The target was large ribosomal subunit protein uL23.

Target sequence: MEARDILRKPIVTEKTMALLEDNKYSFLVDIKANKSEIKKAVEQIFKVKVEKVNTLIVKGKPKRVRNSVGRTSDVKKAIVKLREGDKIELFEGI

Starting nanobody, numbered sequentially rather than by an antibody scheme: EVQLVESGGGVVQPGGSLRLSCVASRITVRDSIMAWYRQTPGNQRDWLATIWFGGFTMYADSVKGRFTVSRDNAKNTVYLQMNSLRPEDTALYYCRDIVNDYWGQGTLVTVSS

Predicted starting complex, target first:
């Protein structure tokens, strides 16, 4: 599984932006990706060293599709802590 | 060596629209994270918009709803569509490859009546 297929997008909320103070970066990742694969993907794409990866699965939610109810897909979120001195500049200048 | 060449800047009246282009060489824009910034004299560069590998886009609050970032992978080009332009949008606009940390030379946008 290629690194770009693992890291789907950054997660940007007030909570995740606060984690940047602890050098922790949050991503939506492929649900099949394990912590080792996520670590390697972040290191390869951003040329940083990862100290720790935490993951969690968030269940899909009900949604309306025309006159019926479906569900959104389950998603995996990853919180990635970088080695001291390394940074990912996703939102530089905000 | 990577080159990012911006174009499409110019003089436009308030309320007008412009489309900026950023043509990349020696990288594939589909495989990177591409962004637009702008700078006014005496200030640091302000982030405006980003387009992610899979097409996910993000915008600064100051331009959300007015600016749209997009790309054409066949032309290896990133665009910034700017609508409802205001005098405060007057700036030098830069394209950036965030993954490889390359900047273009900029294209000037002037919004003036």
């Amino acid at each position: 599984m290629e690194a770009r297929d693992i890291l789907r997008k950054p997660i940007v909320t007030e909570k995740t932006m606060a984690l940047l103070e602890d050098n922790k970066y949050s991503f939506l990742v492929d649900i099949k990706a394990n912590k080792s694969e996520i670590k390697k993907a972040v290191e390869q794409i951003f040329k940083v060293k990862v100290e720790k990866v935490n993951t969690l699965i968030v269940k899909g939610k009900p949604k309306r599709v025309r006159n019926s109810v479906g569900r959104t897909s389950d998603v995996k979120k990853a919180i990635v802590k970088l080695r001291e001195g390394d940074k990912i500049e996703l939102f530089e200048g905000i | 060596e990577v080159q990012l060449v911006e174009s499409g800047g110019g003089v436009v009246q308030p309320g007008g629209s412009l489309r900026l282009s950023c043509v990349a060489s020696r990288i594939t824009v589909r495989d990177s994270i591409m962004a637009w910034y702008r700078q006014t004299p005496g200030n640091q560069r302000d982030w405006l918009a980003t387009i992610w590998f899979g097409g996910f886009t993000m915008y600064a609050d100051s331009v959300k709803g007015r600016f749209t970032v997009s790309r054409d992978n066949a032309k290896n080009t990133v665009y910034l569509q700017m609508n409802s332009l205001r005098p405060e949008d007057t700036a030098l606009y830069y394209c950036r490859d965030i993954v490889n940390d390359y900047w273009g030379q900029g294209t000037l946008v002037t919004v003036s009546s």

Every structure and outcome below was a computer prediction, not a laboratory measurement.

## Design 1: F56Y

F56Y added a hydroxyl to a ring in the binder's CDR2 that lay against target K9 and P10. With it swapped in, the nanobody was predicted to bind much like the starting design. Y56 touched the same residues, suggesting that the ring mattered and the hydroxyl added little. The starting design remained the incumbent, the best so far and the base for the next replacement.

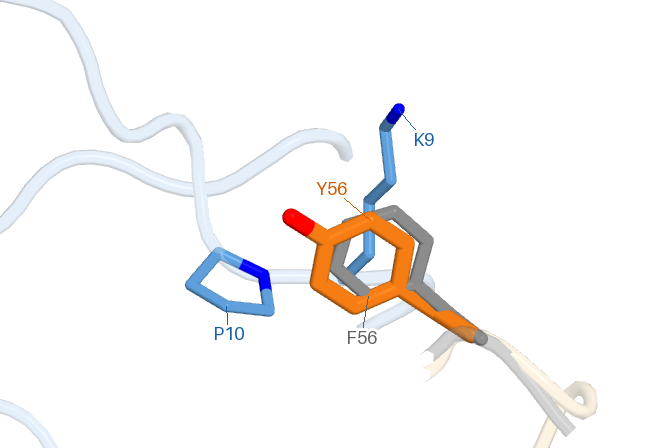
F56Y beside target K9 and P10, with the old side chain gray, the new one orange and target residues blue. Here and below, any dashes link polar atoms that lie close in one sampled model; the text goes by what most predictions agree on, which may be fewer bonds.

## Design 2: R96Q/I98E

In CDR3, R96Q/I98E replaced an arginine salt-bridged to target E89 and an isoleucine grazing target L90. Against the incumbent, the variant lost on predicted affinity and was dropped. It could not be placed reliably on the target. Removing a positive charge and adding a negative one near E89 was plausibly unfavorable, though the two effects were not separated.

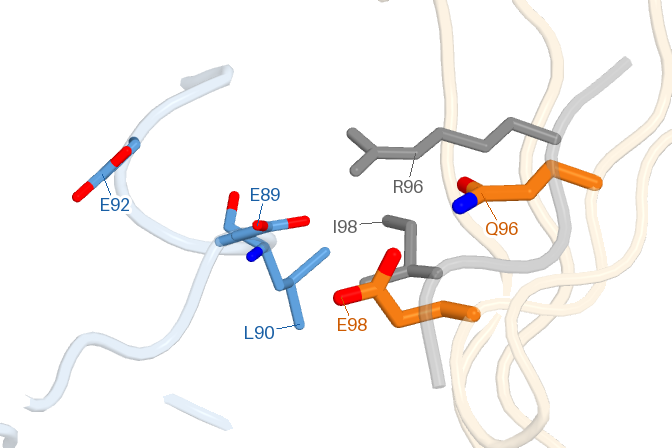
R96Q/I98E with target E89, L90 and E92.

## Design 3: W52F/M58I

W52F/M58I altered two CDR2 residues. W52 had hydrogen-bonded to the backbone of target R8 and nestled among R8, K9, P10, F27, F46 and L90, while binder M58 met target P10 and F91.

The modeled complex suggested essentially unchanged binding, so the incumbent stayed. F52 lost the hydrogen bond and target F46 but kept the other contacts, and I58 only brushed target V12, L90 and I94. A smaller aromatic ring apparently covered enough of this patch.

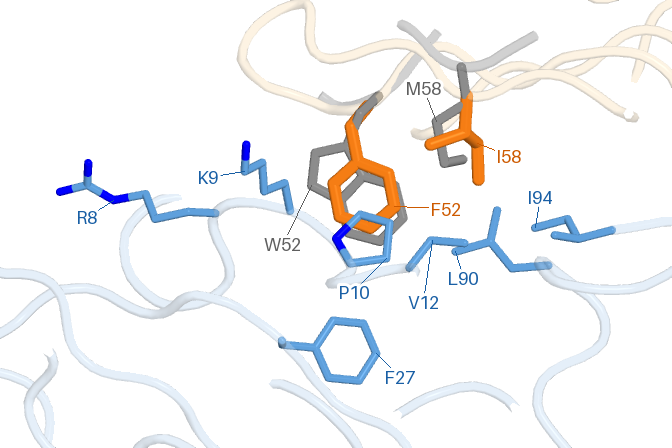
W52F/M58I among target R8, K9, P10, V12, F27, L90 and I94.

## Design 4: T50H

T50H replaced a CDR2 threonine that only just reached target L90. The swap gave a stronger predicted binder, which became the incumbent. H50 rested against L90, probably because its ring extended farther than threonine could. Elsewhere, binder M58 left target P10, and binder D101 came near the similarly charged target E89.

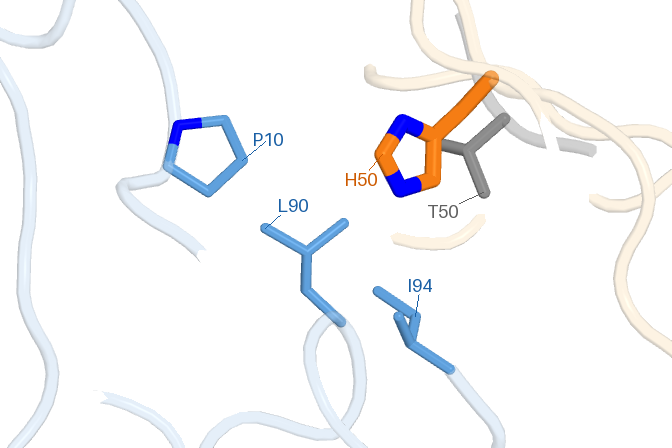
T50H with target P10, L90 and I94.

## Design 5: W52L

W52L put leucine in place of the CDR2 tryptophan, which now contacted target L7, R8, K9, P10, F27 and L90. Against the incumbent, the variant lost heavily on predicted affinity and was discarded. No dependable binding geometry emerged. Since phenylalanine had been tolerated in design 3, this position seemed to need a broad, flat ring rather than hydrophobicity alone.

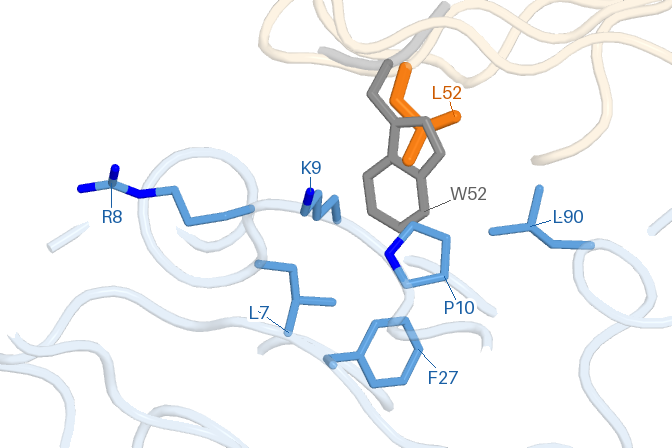
W52L among target L7, R8, K9, P10, F27 and L90.

## Design 6: H50P

H50P exchanged the CDR2 histidine lying against target L90 for proline. The modeled complex suggested looser binding, and H50 was retained. P50 still touched L90, framework W47 gained target G93, and binder D101 no longer sat near target E89. These contacts did not explain the loss. Proline, which restricts the backbone and lacks an amide hydrogen, may have suited the local fold poorly.

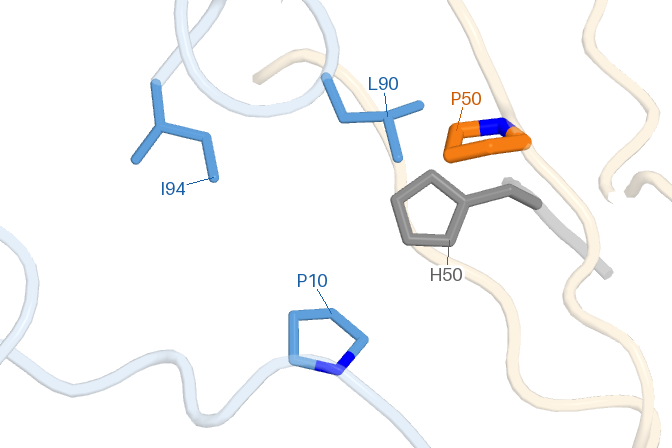
H50P with target P10, L90 and I94.

## Design 7: D31S/F53L

D31S/F53L changed a CDR1 aspartate touching target R4 and a CDR2 phenylalanine touching the target's helical residues R4 and I45. With both swapped in, the nanobody was predicted to be a far weaker binder and was set aside. Its position on the target was uncertain. Losing either the ring or the negative charge beside R4 could have been responsible.

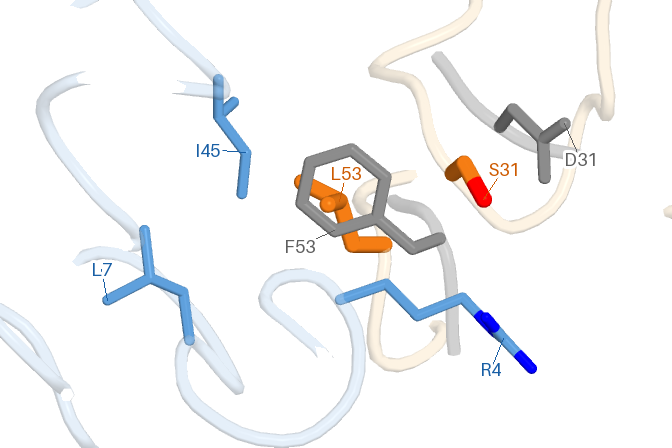
D31S/F53L near target R4, L7 and I45.

## Design 8: F53E/F56W

F53E/F56W replaced two CDR2 phenylalanines, the first against target R4 and I45, the second against target K9 and P10. On predicted affinity, the variant fell far behind the incumbent, which stayed. No trustworthy arrangement was found. A carboxylate may have been costly beside nonpolar I45, or tryptophan too bulky at binder position 56.

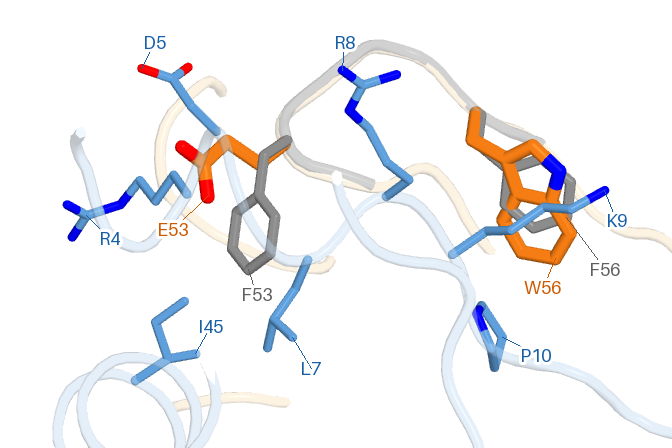
F53E/F56W laid onto the incumbent's pose, with target R4, D5, L7, R8, K9, P10 and I45.

## Design 9: H50A/F56M

H50A/F56M removed two CDR2 rings, the histidine on target L90 and the phenylalanine on target K9 and P10. The modeled complex pointed to much looser binding, and neither replacement was kept. A50 made no lasting contact and M56 held only K9, although binder M58 regained P10. Both sites lost contact, so either or both probably contributed.

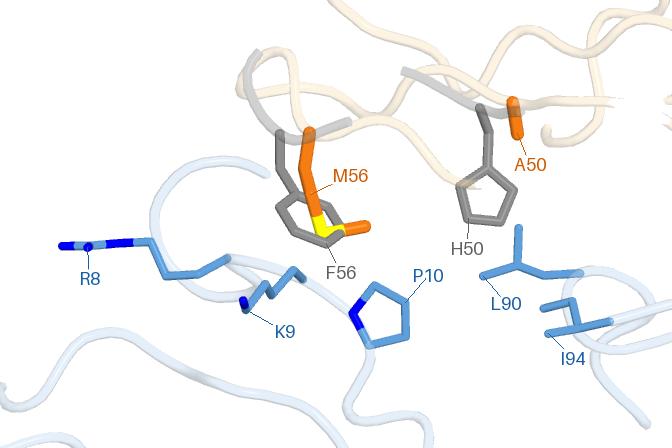
H50A/F56M with target R8, K9, P10, L90 and I94.

## Design 10: F56L

F56L changed only the CDR2 ring covering K9 and P10 on a target strand. Swapping in leucine left a much weaker predicted binder, so F56 stayed. The variant had no well-defined placement. Together with the tolerated tyrosine, this suggested that an aromatic face suited the proline ring and the lysine's hydrocarbon stem better than a branched chain did.

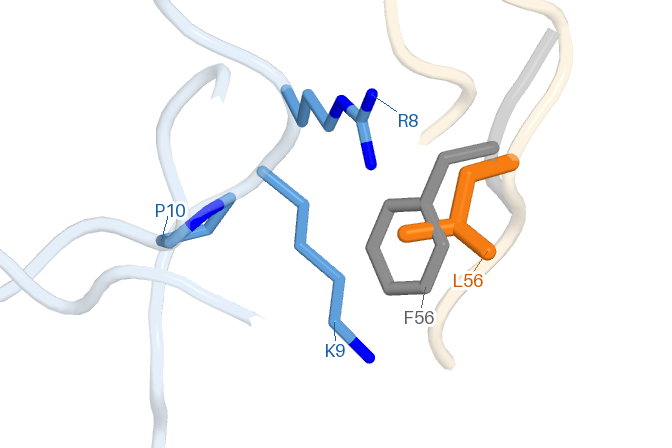
F56L beside target R8, K9 and P10.

## Design 11: G54N/V99T

G54N/V99T replaced a CDR2 glycine with no persistent target contact and a CDR3 valine skimming target I45 and K47. Against the incumbent, the variant won on predicted affinity, and both replacements were carried forward. N54 hydrogen-bonded to the backbone of target R8, while T99 kept the valine's faint contacts. The new bond was a plausible reason, but a more polar residue at position 99 might also have helped, and neither was tested alone.

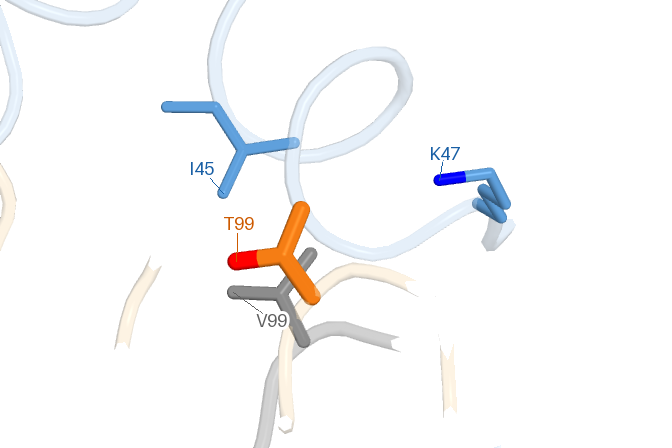
The V99T replacement beside target I45 and K47.

## Design 12: M58I

M58I, this time alone, replaced the CDR2 methionine now resting on target V12. The modeled complex indicated far looser binding, and methionine was retained. I58 still touched V12. Binder H50 gained target F91 and a hydrogen bond to the L90 backbone, while binder W52 lost target L7 and binder D101 left target E89.

These mixed changes did not account for so large a loss. Given the tie in design 3, the effect of isoleucine apparently depended on the surrounding binder sequence.

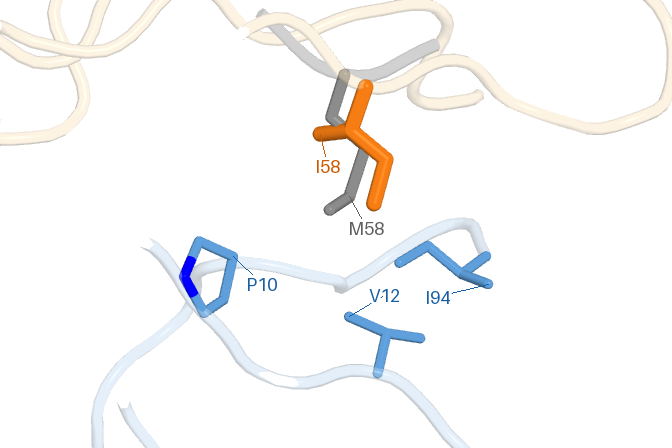
M58I with target P10, V12 and I94.

## Design 13: R96Q/I98L

R96Q/I98L changed the CDR3 arginine paired with target E89 and the isoleucine lightly touching target L90. The swap produced a weaker predicted binder, which was not kept. L98 settled against target F46 and L90, but Q96 found no stable partner. The extra nonpolar contact perhaps failed to repay the lost salt bridge. That reading fitted design 2, although R96Q was never isolated.

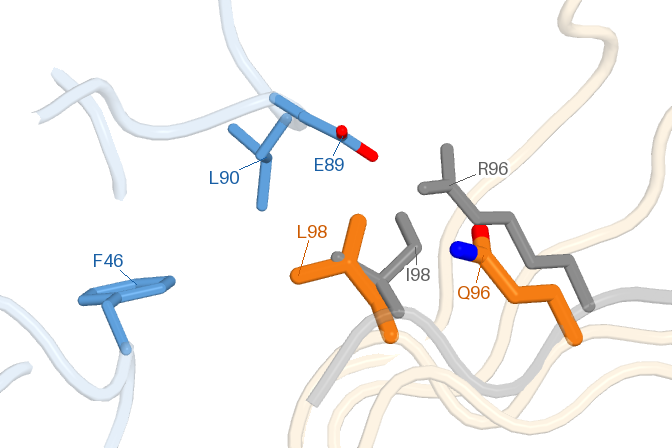
R96Q/I98L with target F46, E89 and L90.

## Design 14: F53V/T99S

F53V/T99S shrank the CDR2 residue spanning target R4 and I45 and the CDR3 residue brushing target I45 and K47. The variant lost to the incumbent by a wide margin in predicted affinity and was dropped.

V53 retained R4 but lost I45, while S99 made the same slight contacts as before. Binder D31 traded its backbone hydrogen bond to R4 for a salt bridge, and binder N54 leaned on target R8. Valine's short reach was a likely cause, though a cost from serine could not be excluded.

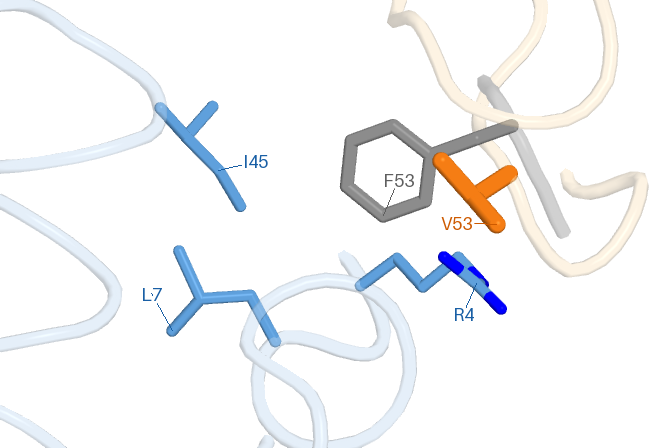
The F53V replacement near target R4, L7 and I45.

## Design 15: S32N/F53W

S32N/F53W replaced a CDR1 serine lacking any regular target contact and enlarged the CDR2 ring on target R4 and I45. The modeled complex suggested tighter binding, making this the incumbent.

W53 lay against target R4, L7 and I45 and hydrogen-bonded to the backbone of R4 and L7, whereas N32 only grazed R4. Binder I33 gained target L90 and binder T99 closed onto I45, while binder D31 stopped packing against R4. Tryptophan's larger surface and ring NH offered a reasonable explanation, but its contribution was not separated from that of S32N.

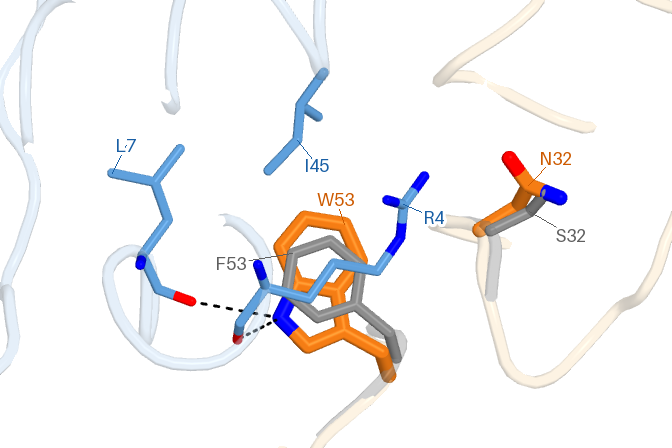
S32N/F53W near target R4, L7 and I45.

## Design 16: D31Y

D31Y replaced the CDR1 aspartate whose backbone hydrogen-bonded to target R4. With tyrosine swapped in, predicted binding was about that of the incumbent, which stayed. Y31 kept the bond and added packing against R4. A bond made through the backbone can survive a side-chain change, which may explain the tolerance.

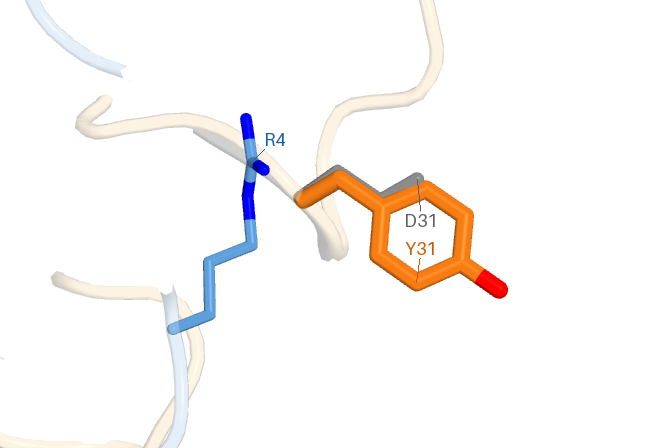
D31Y beside target R4.

## The resulting design

The best design was design 15, which carried S32N/T50H/F53W/G54N/V99T and was predicted, with a confidently modeled interface, to bind far better than the start.

Final sequence: EVQLVESGGGVVQPGGSLRLSCVASRITVRDNIMAWYRQTPGNQRDWLAHIWWNGFTMYADSVKGRFTVSRDNAKNTVYLQMNSLRPEDTALYYCRDITNDYWGQGTLVTVSS

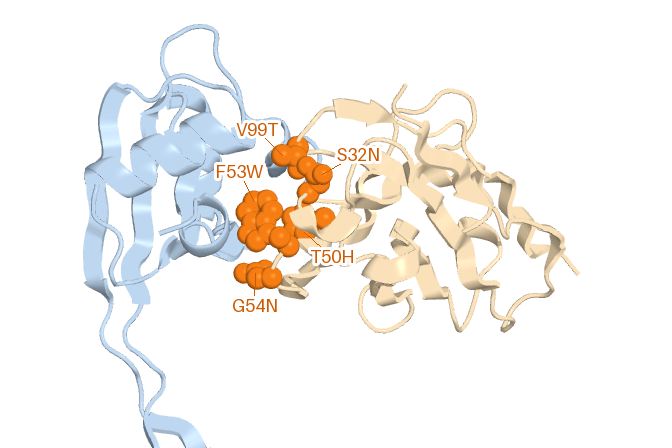
The whole final complex, with the target pale blue, the binder pale orange and side chains that differ from the start as orange spheres.

The predictions favored an aromatic CDR2 spread over the target's R4 to P10 stretch and the neighboring F27, I45 and L90. Binder position 52 accepted tryptophan or, in one paired replacement, phenylalanine, and position 56 accepted phenylalanine or tyrosine. The best design had W53 and N54 hydrogen-bonding to the target backbone, H50 reaching target L90, and a flexible M58 on target V12. Only T50H showed a gain on its own.

Around that core, the favored design kept a positive R96 opposite target E89. Nonpolar binder residues covered the adjoining surface, with I33 on target F46 and L90, I98 on L90, and W47 on target I94. Binder T99 met target I45, binder N100 hydrogen-bonded to target K47, and position 31 tolerated either aspartate or tyrosine.

The predictions disfavored leucine at binder positions 52 and 56, proline at 50, and isoleucine at 58 when introduced alone. Paired replacements that removed R96 or the ring at 53 also fared poorly. Above all, every design that traded an aromatic ring at 52, 53 or 56 for a nonaromatic side chain was predicted to bind far more weakly.